Client: The target is Complex 1 LYR protein domain-containing protein, from Euteleostomi.

Target sequence: MAASSRAQVLDLYRAMLRESKRFSAYNYRTYAVRRIRDAFRENKNVKDPVEIQTLVNKAKRDLGVIRRQA

Starting nanobody sequence: QVQLVESGGGLVQPGGSLRLSCAASGFTFSRHSMTWVRQAPGKGPEWIATIYSNGNTDYDDSTKGRFTISRDNAKNTLYLQMTSLKPEDTALYYCAKDDLGIVGLPGPDPAYRGPGTQVTVSS

The two are predicted to dock like this:
Amino acid sequence: MAASSRAQVLDLYRAMLRESKRFSAYNYRTYAVRRIRDAFRENKNVKDPVEIQTLVNKAKRDLGVIRRQA
Amino acid sequence: QVQLVESGGGLVQPGGSLRLSCAASGFTFSRHSMTWVRQAPGKGPEWIATIYSNGNTDYDDSTKGRFTISRDNAKNTLYLQMTSLKPEDTALYYCAKDDLGIVGLPGPDPAYRGPGTQVTVSS
């Protein structure tokens, strides 16, 4: 369970990075890419299953926002 | 309903200083990241600085070392201390609440922002 959830989080992180590199506004793009990397690092050690599912849900929502605006 | 109201703008000479404030209500201020954005006439919005719920900060390189973001969670207030102001800092400055929950950013077109406070740097 934790390994599978961790893989899902990693896939979402990679997708967020990929899509964020498509932002046309250089200032925001540079900052967003840096922030996505830091957010992943801050959350990589979360182990509580409820917290992990919350992170997955938030990451999915963030990815949707990023894709719509990129 | 999120409400953000900026204050502290005005006319200042090059080299001067200003302190901007952003009063927040309608959400749990201490649990959200807050961002200062500026927009000059005829230009796109420019991200300046973000302070996260844990107190960490990030700055854009163009204002790094001159601008300091801070927050007072007891007063639900965000601050931007600006020093060594230049004519190119002239813009409408507004605060924005995060909309990207993991990332802690308002998005490139912020959904939750105040009306802004004008800063004009001119001799």
């Amino acid at each position: 369970m934790a390994a599978s959830s961790r893989a899902q989080v990693l896939d979402l992180y990679r997708a967020m990075l990929r899509e964020s590199k498509r932002f046309s506004a250089y200032n925001y793009r540079t900052y967003a890419v840096r922030r996505i990397r830091d957010a992943f690092r801050e959350n990589k050690n979360v182990k509580d299953p409820v917290e992990i599912q919350t992170l997955v849900n938030k990451a999915k929502r963030d990815l949707g926002v990023i894709r719509r605006q990129a | 309903q999120v409400q953000l109201v900026e204050s502290g703008g005005g006319l200042v000479q090059p080299g001067g200083s200003l302190r901007l404030s952003c009063a927040a209500s309608g959400f749990t201020f201490s649990r959200h990241s807050m961002t200062w954005v500026r927009q000059a006439p005829g230009k796109g919005p420019e991200w300046i600085a973000t302070i996260y719920s844990n107190g960490n900060t990030d700055y854009d390189d163009s204002t790094k070392g001159r601008f300091t973001i801070s927050r007072d969670n007891a007063k639900n207030t965000l601050y931007l201390q600006m020093t060594s102001l230049k004519p190119e800092d002239t813009a409408l400055y507004y605060c924005a609440k995060d909309d990207l929950g993991i990332v802690g950013l308002p998005g490139p077109d912020p959904a939750y922002r105040g009306p802004g406070t004008q800063v004009t740097v001119s001799s």

Consultant: The structures and binding effects here are model predictions, so experiments might show something different.

Client: Numbering sequentially along each chain, what does editing binder Leu105 to Asp do?

Consultant: It is predicted to be tolerated, with no clear gain, so the starting design remains the current lead. In the CDR3 loop, leucine lies against target Tyr28, Tyr31, Ala32 and Arg35. Aspartate instead meets target Val65 and hydrogen-bonds to Gln69, which may offset the lost packing.

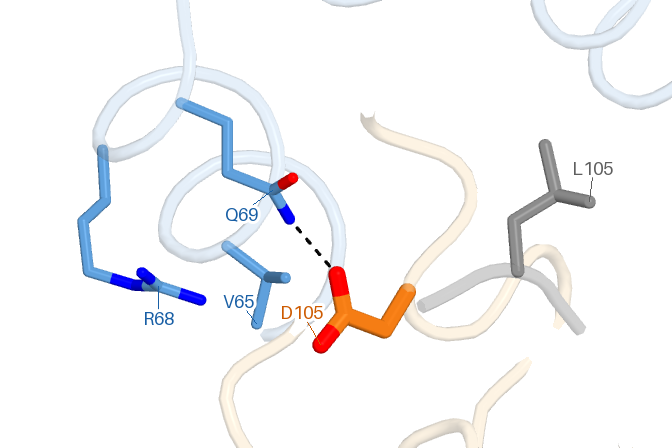
Leu105 to Asp near target Val65, Arg68 and Gln69, with the old binder laid onto the new pose; the old side chain is gray, the new one orange and target residues blue. Throughout, dashed lines are the polar contacts of just the one model drawn; the text counts only contacts that most of the models share.

Client: What about binder Pro108 to Leu, also in CDR3?

Consultant: The modelled interaction gets weaker. Proline nestles against target Phe23, Tyr28 and Gln69, and its rigid ring may suit that aromatic patch. The variant cannot be placed reliably, so leucine's contacts are unknown.

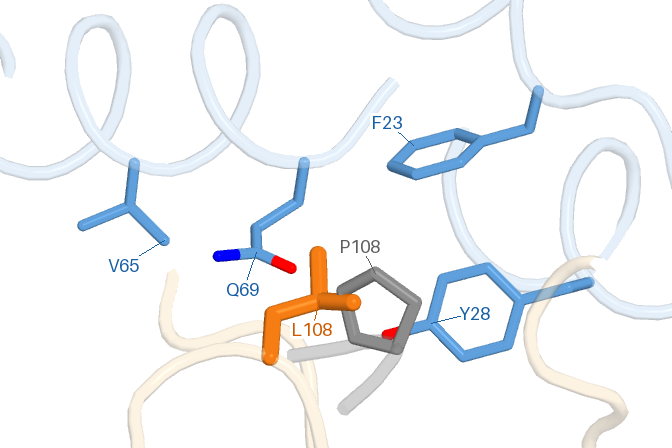
Pro108 to Leu, with target Phe23, Tyr28, Val65 and Gln69.

Client: And binder Gly101 to Lys with Val103 to Tyr?

Consultant: The computed interaction is about the same, so neither is kept. Lysine adds contact with target Lys58 and Arg61. Valine touches target Arg35 and Ile36, while tyrosine keeps Ile36, reaches Ala32, Asp62 and Ile66, and hydrogen-bonds to Ser20 and the Met16 backbone. Placing lysine among positive charges might cancel a gain from tyrosine, but their effects cannot be separated.

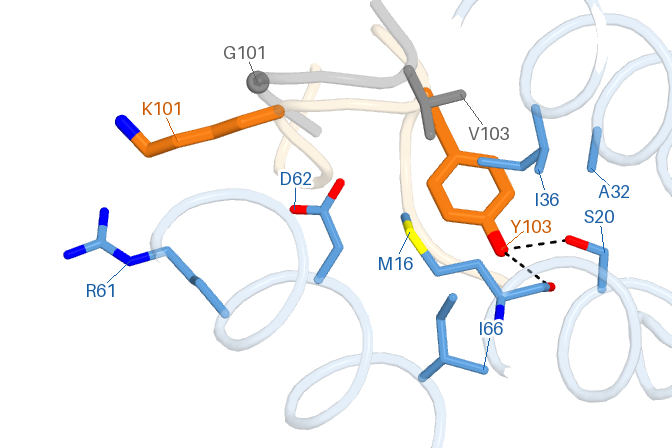
Gly101 to Lys and Val103 to Tyr, with target Met16, Ser20, Ile36, Arg61 and Asp62.

Client: How does binder Arg31 to Lys with Tyr52 to Leu fare?

Consultant: The pair is computed to be favorable and becomes the current lead. Binder position 31, in CDR1, has no steady target contact with either residue. In CDR2, leucine rests against target Arg35 as tyrosine does, and nearby binder Asp58 gains a backbone hydrogen bond to target Tyr31. The loop may settle better, though neither edit can take the credit alone.

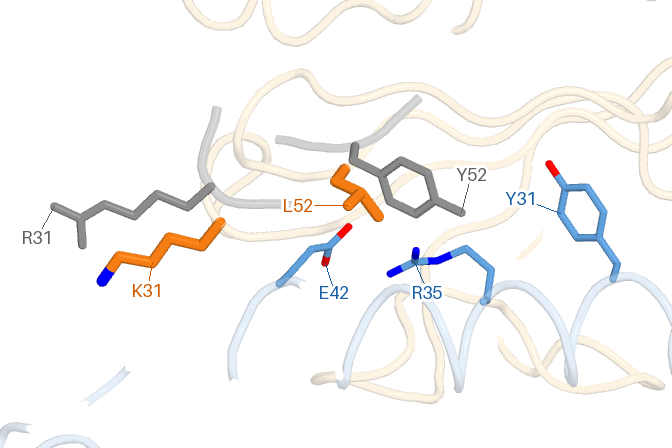
Arg31 to Lys and Tyr52 to Leu, with target Tyr31, Arg35 and Glu42.

Client: What happens with binder Gly101 to Asp and Ile102 to Leu?

Consultant: The modelled interaction gets stronger, and both are carried forward. Aspartate touches target Lys58 and forms a salt bridge with Arg61, which glycine cannot do. At binder position 102, leucine trades target Tyr13 for Phe40 and Ala59 while keeping Lys58. Both positions retain backbone hydrogen bonds to target Asp62. Charge pairing and a better hydrophobic fit could each contribute.

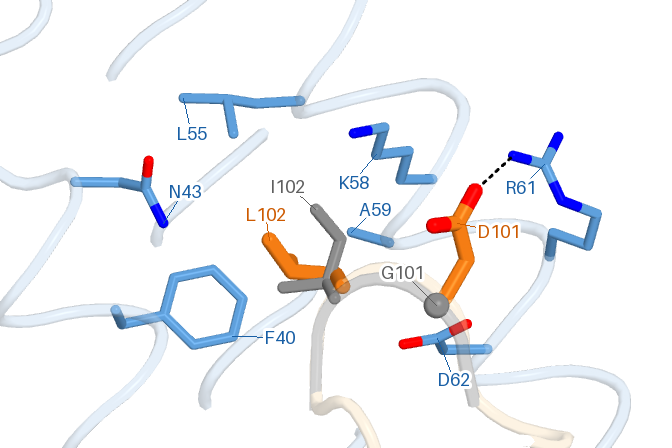
Gly101 to Asp and Ile102 to Leu, with target Phe40, Lys58, Ala59, Arg61 and Asp62.

Client: And binder Leu52 to Gln?

Consultant: This is predicted to be advantageous, and it joins the current lead. Both side chains lie against target Arg35, so the contacts do not explain the gain. A polar amide may simply be more comfortable beside a charged arginine.

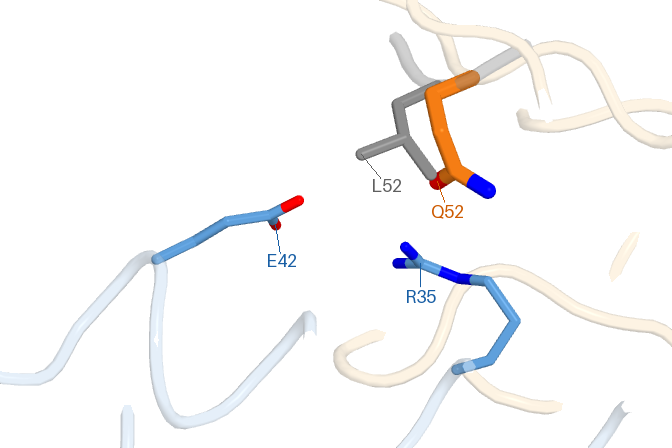
Leu52 to Gln, with target Arg35 and Glu42.

Client: What about binder Leu100 to Lys with Leu105 to Tyr?

Consultant: The modelled interaction gets much weaker. In the current lead, Leu100 covers target Asp62, Val65 and Ile66, and Leu105 covers target Tyr31, Ala32 and Arg35. No dependable arrangement emerges for the variant. A charge on a largely hydrophobic patch, or crowding by the larger ring, could be responsible.

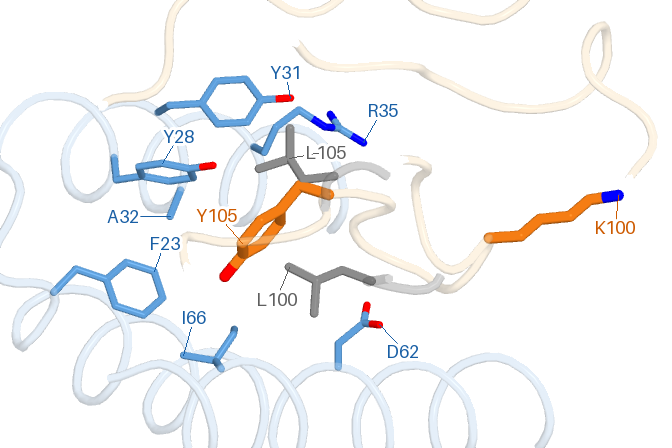
Leu100 to Lys and Leu105 to Tyr, with target Tyr31, Ala32, Arg35, Asp62 and Ile66.

Client: Binder Pro108 to Ala together with Asp109 to Arg?

Consultant: That is predicted to be very damaging, and the variant's placement is uncertain. The edits shrink the residue facing target Phe23 and Tyr28, and reverse the charge of one that makes a backbone hydrogen bond to target Gln69. Either might unsettle this stretch of CDR3.

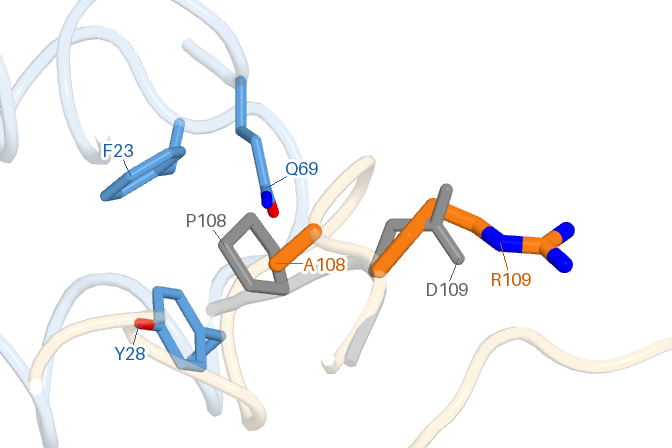
Pro108 to Ala and Asp109 to Arg, laid onto the earlier design's pose, with target Phe23, Tyr28 and Gln69.

Client: How about binder Asp101 to Trp and Leu102 to Trp?

Consultant: They are computed to be strongly unfavorable. Trp102 adds target Met16 and Ala39 to leucine's contacts, but Trp101 loses the salt bridge to target Arg61 and the contact with Lys58. The backbone hydrogen bonds to target Asp62 survive, so lost charge pairing or excess bulk seems a likelier cause.

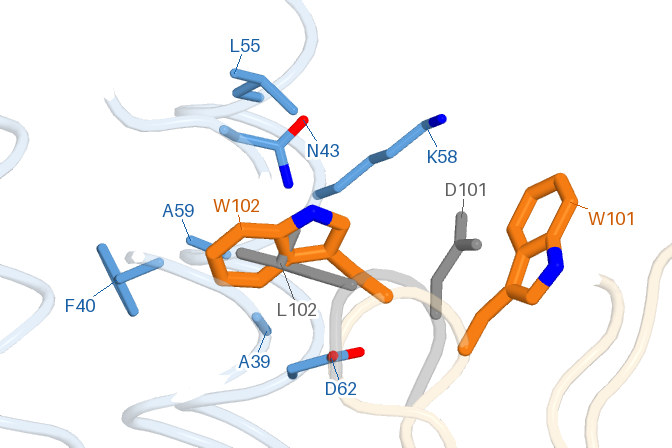
Asp101 to Trp and Leu102 to Trp, with target Ala39, Phe40, Lys58, Ala59 and Asp62.

Client: What does binder Asp99 to Tyr do?

Consultant: The modelled interaction becomes far weaker, with no trustworthy pose. This CDR3 aspartate only grazes target Asp62 and Val65, so its direct contacts do not account for such a loss.

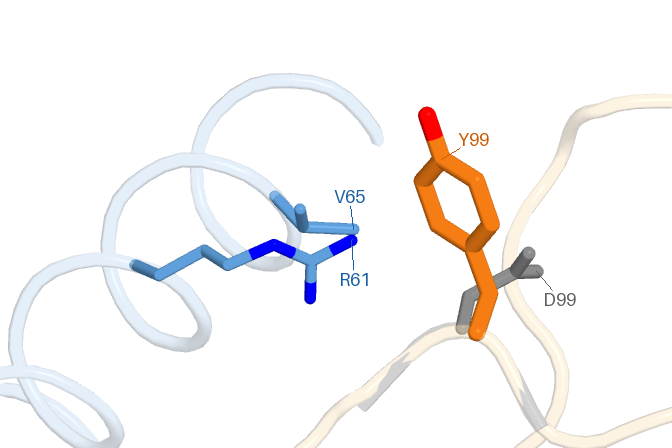
Asp99 to Tyr, with target Arg61 and Val65.

Client: And binder Asp58 to Trp, in CDR2?

Consultant: It is computed to be unfavorable. Tryptophan lies against target Tyr31 and Arg34 and removes a like-charge approach to Asp38, but the backbone hydrogen bond to Tyr31 disappears. The large ring may cost more in fit than it relieves in repulsion.

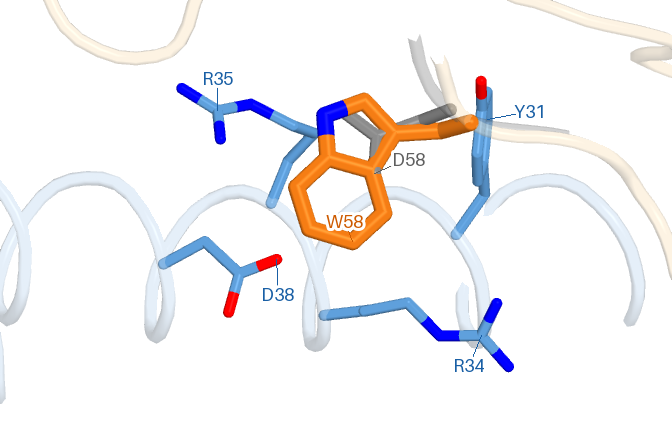
Asp58 to Trp, with target Tyr31, Arg34, Arg35 and Asp38.

Client: What about its neighbor, Tyr59 to Phe?

Consultant: The edit is predicted to be tolerated, leaving the current lead as it is. Both residues make a backbone hydrogen bond to target Arg34, which does not need tyrosine's hydroxyl.

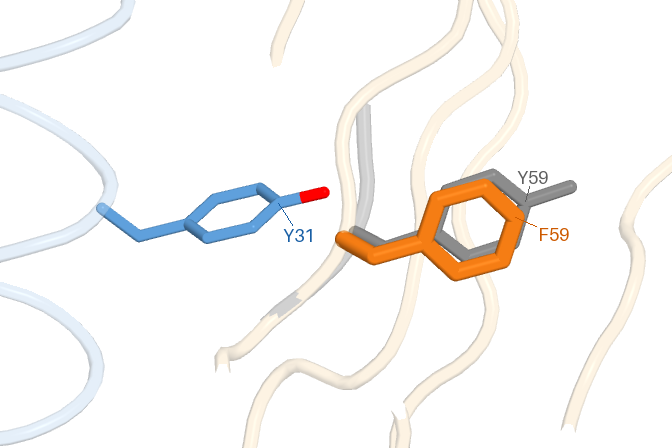
Tyr59 to Phe, with target Tyr31.

Client: Binder Asp58 to Glu with Leu102 to Ile?

Consultant: The modelled interaction weakens. Glutamate shifts its packing from target Tyr31 to Arg35 and stays near the negative Asp38. Isoleucine touches target Leu55 but gives up Phe40 and Ala59. Both edits preserve chemical character, which suggests that length or branching matters at one or both sites.

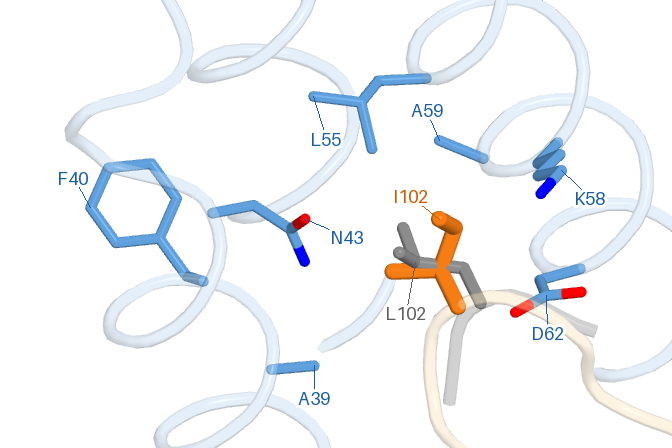
Leu102 to Ile, with target Phe40, Leu55, Lys58, Ala59 and Asp62.

Client: And binder Ser53 to Tyr with Pro108 to Leu?

Consultant: The combination is predicted to be damaging. Position 53, in CDR2, makes no lasting target contact either way. Leucine here keeps proline's partners, target Phe23, Tyr28 and Gln69, and adds a backbone hydrogen bond to Gln69. These contacts do not explain the loss, although it agrees with the result for Pro108 to Leu alone.

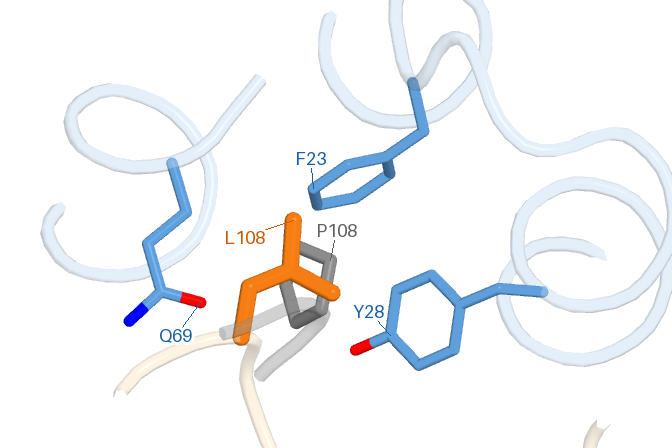
Pro108 to Leu, with target Phe23, Tyr28 and Gln69.

Client: What happens with binder Gly107 to Ala?

Consultant: The modelled interaction gets stronger, making this the current lead. Glycine only brushes target Tyr28 and Gln69, whereas alanine sits against Gln69. Its methyl group may fill a small gap, and it may also limit the flexibility of CDR3.

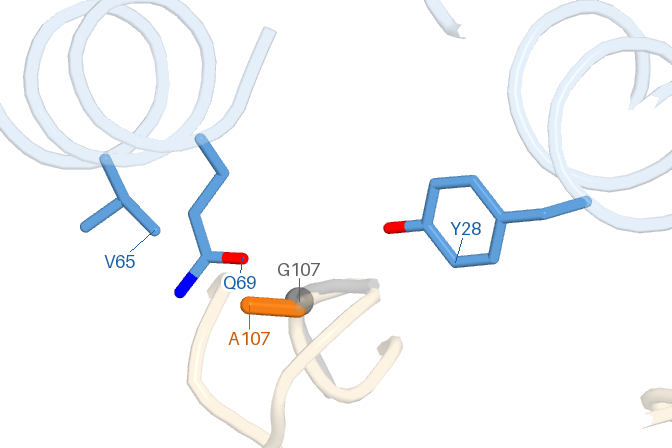
Gly107 to Ala, with target Tyr28, Val65 and Gln69.

Client: How does binder Asp58 to Asn with Pro106 to Met fare?

Consultant: It is computed to be highly unfavorable. In the current lead, Asp58 forms a salt bridge with target Arg34 and a backbone hydrogen bond to Tyr31, and neutral asparagine has neither. Binder Thr50 and Tyr59 lose backbone hydrogen bonds too. Methionine keeps proline's backbone hydrogen bond to target Tyr28 and adds packing there, but may loosen CDR3. Either edit could drive the loss.

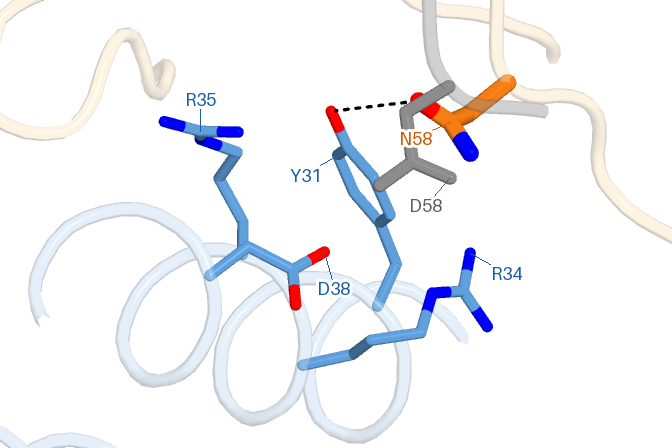
Asp58 to Asn, with target Tyr31, Arg34, Arg35 and Asp38.

Client: And binder Asp99 to Ile?

Consultant: That is predicted to be severely damaging. Like aspartate, isoleucine hardly reaches the target, skimming Val65 and Gln69. Yet binder Thr50 and Asp58 lose backbone hydrogen bonds to target Tyr31, and binder Gln52 leaves target Arg35. Together with the tyrosine variant, this suggests that Asp99 supports the binding geometry indirectly.

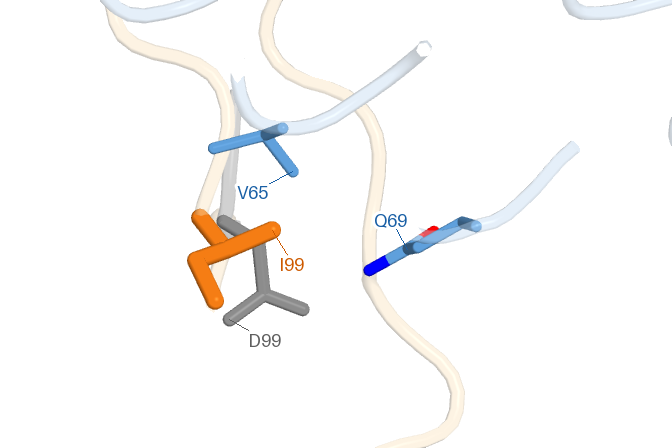
Asp99 to Ile, with target Val65 and Gln69.

Client: What about binder Leu100 to Asn with Pro108 to Ile?

Consultant: The modelled interaction gets far weaker. Asparagine gives up leucine's packing against target Asp62, Val65 and Ile66, making only glancing contact with Arg61 and Asp62. Isoleucine keeps target Gln69 but loses Phe23 and Tyr28. Uncovering both hydrophobic patches is a plausible cause, and backbone hydrogen bonds from CDR2 also disappear.

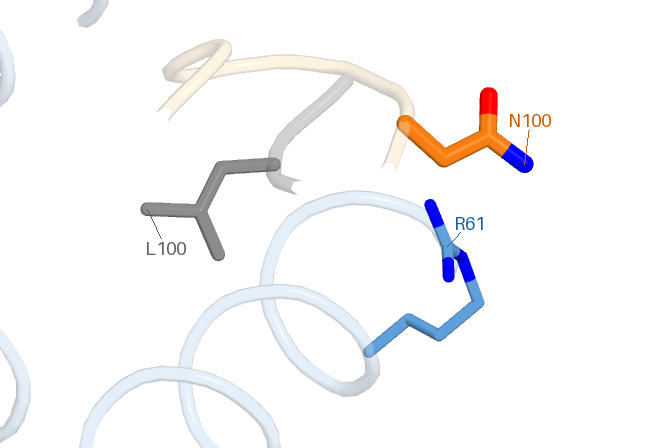
Leu100 to Asn near target Arg61, with the old binder laid onto the new pose.

Client: And binder Leu100 to Ile?

Consultant: It is computed to be very unfavorable. Isoleucine meets the same target residues, Asp62, Val65 and Ile66, while binder Leu102 loses contact with target Lys58. That hardly explains so large an effect, though branching closer to the backbone may strain the loop.

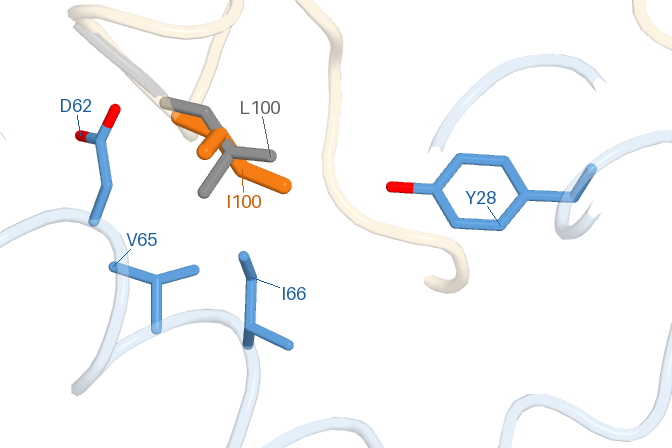
Leu100 to Ile, with target Tyr28, Asp62, Val65 and Ile66.

Client: Which design ranks highest overall?

Consultant: It is the variant carrying Arg31 to Lys, Tyr52 to Gln, Gly101 to Asp, Ile102 to Leu and Gly107 to Ala. Its modelled interaction is far stronger than the starting design's, and its interface is predicted with confidence.

Final sequence: QVQLVESGGGLVQPGGSLRLSCAASGFTFSKHSMTWVRQAPGKGPEWIATIQSNGNTDYDDSTKGRFTISRDNAKNTLYLQMTSLKPEDTALYYCAKDDLDLVGLPAPDPAYRGPGTQVTVSS

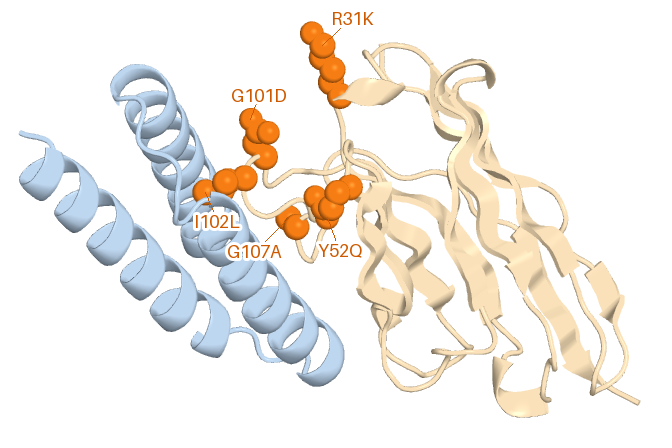
The whole final complex, with the target pale blue, the binder pale orange and side chains that differ from the start as orange spheres.

Client: So what does this target want from a binder?

Consultant: The predictions favor a CDR3 that lays moderately sized hydrophobic side chains along the target's helices: Leu100 against target Val65 and Ile66, Leu102 against target Phe40 and Ala59, Ala107 against target Gln69, and Pro108 against target Phe23 and Tyr28. Binder residues 101 to 103 make backbone hydrogen bonds to target Asp62, and an acidic residue at 101, favored alongside Leu102, pairs with target Arg61. In CDR2, the predictions favor polar Gln52 beside target Arg35 and short, acidic Asp58 beside target Tyr31 and Arg34. Binder Thr50 also holds target Tyr31, while framework Trp47 and Asp60 hydrogen-bond to target Asn27.

Binder positions 59, 103 and 105 appear to allow some variation. The predictions argue against replacing Leu100 or Pro108, even with another hydrophobic residue, against tryptophan at 58 or at 101 and 102 together, and against bulky hydrophobic replacements for Asp99, however little it touches the target.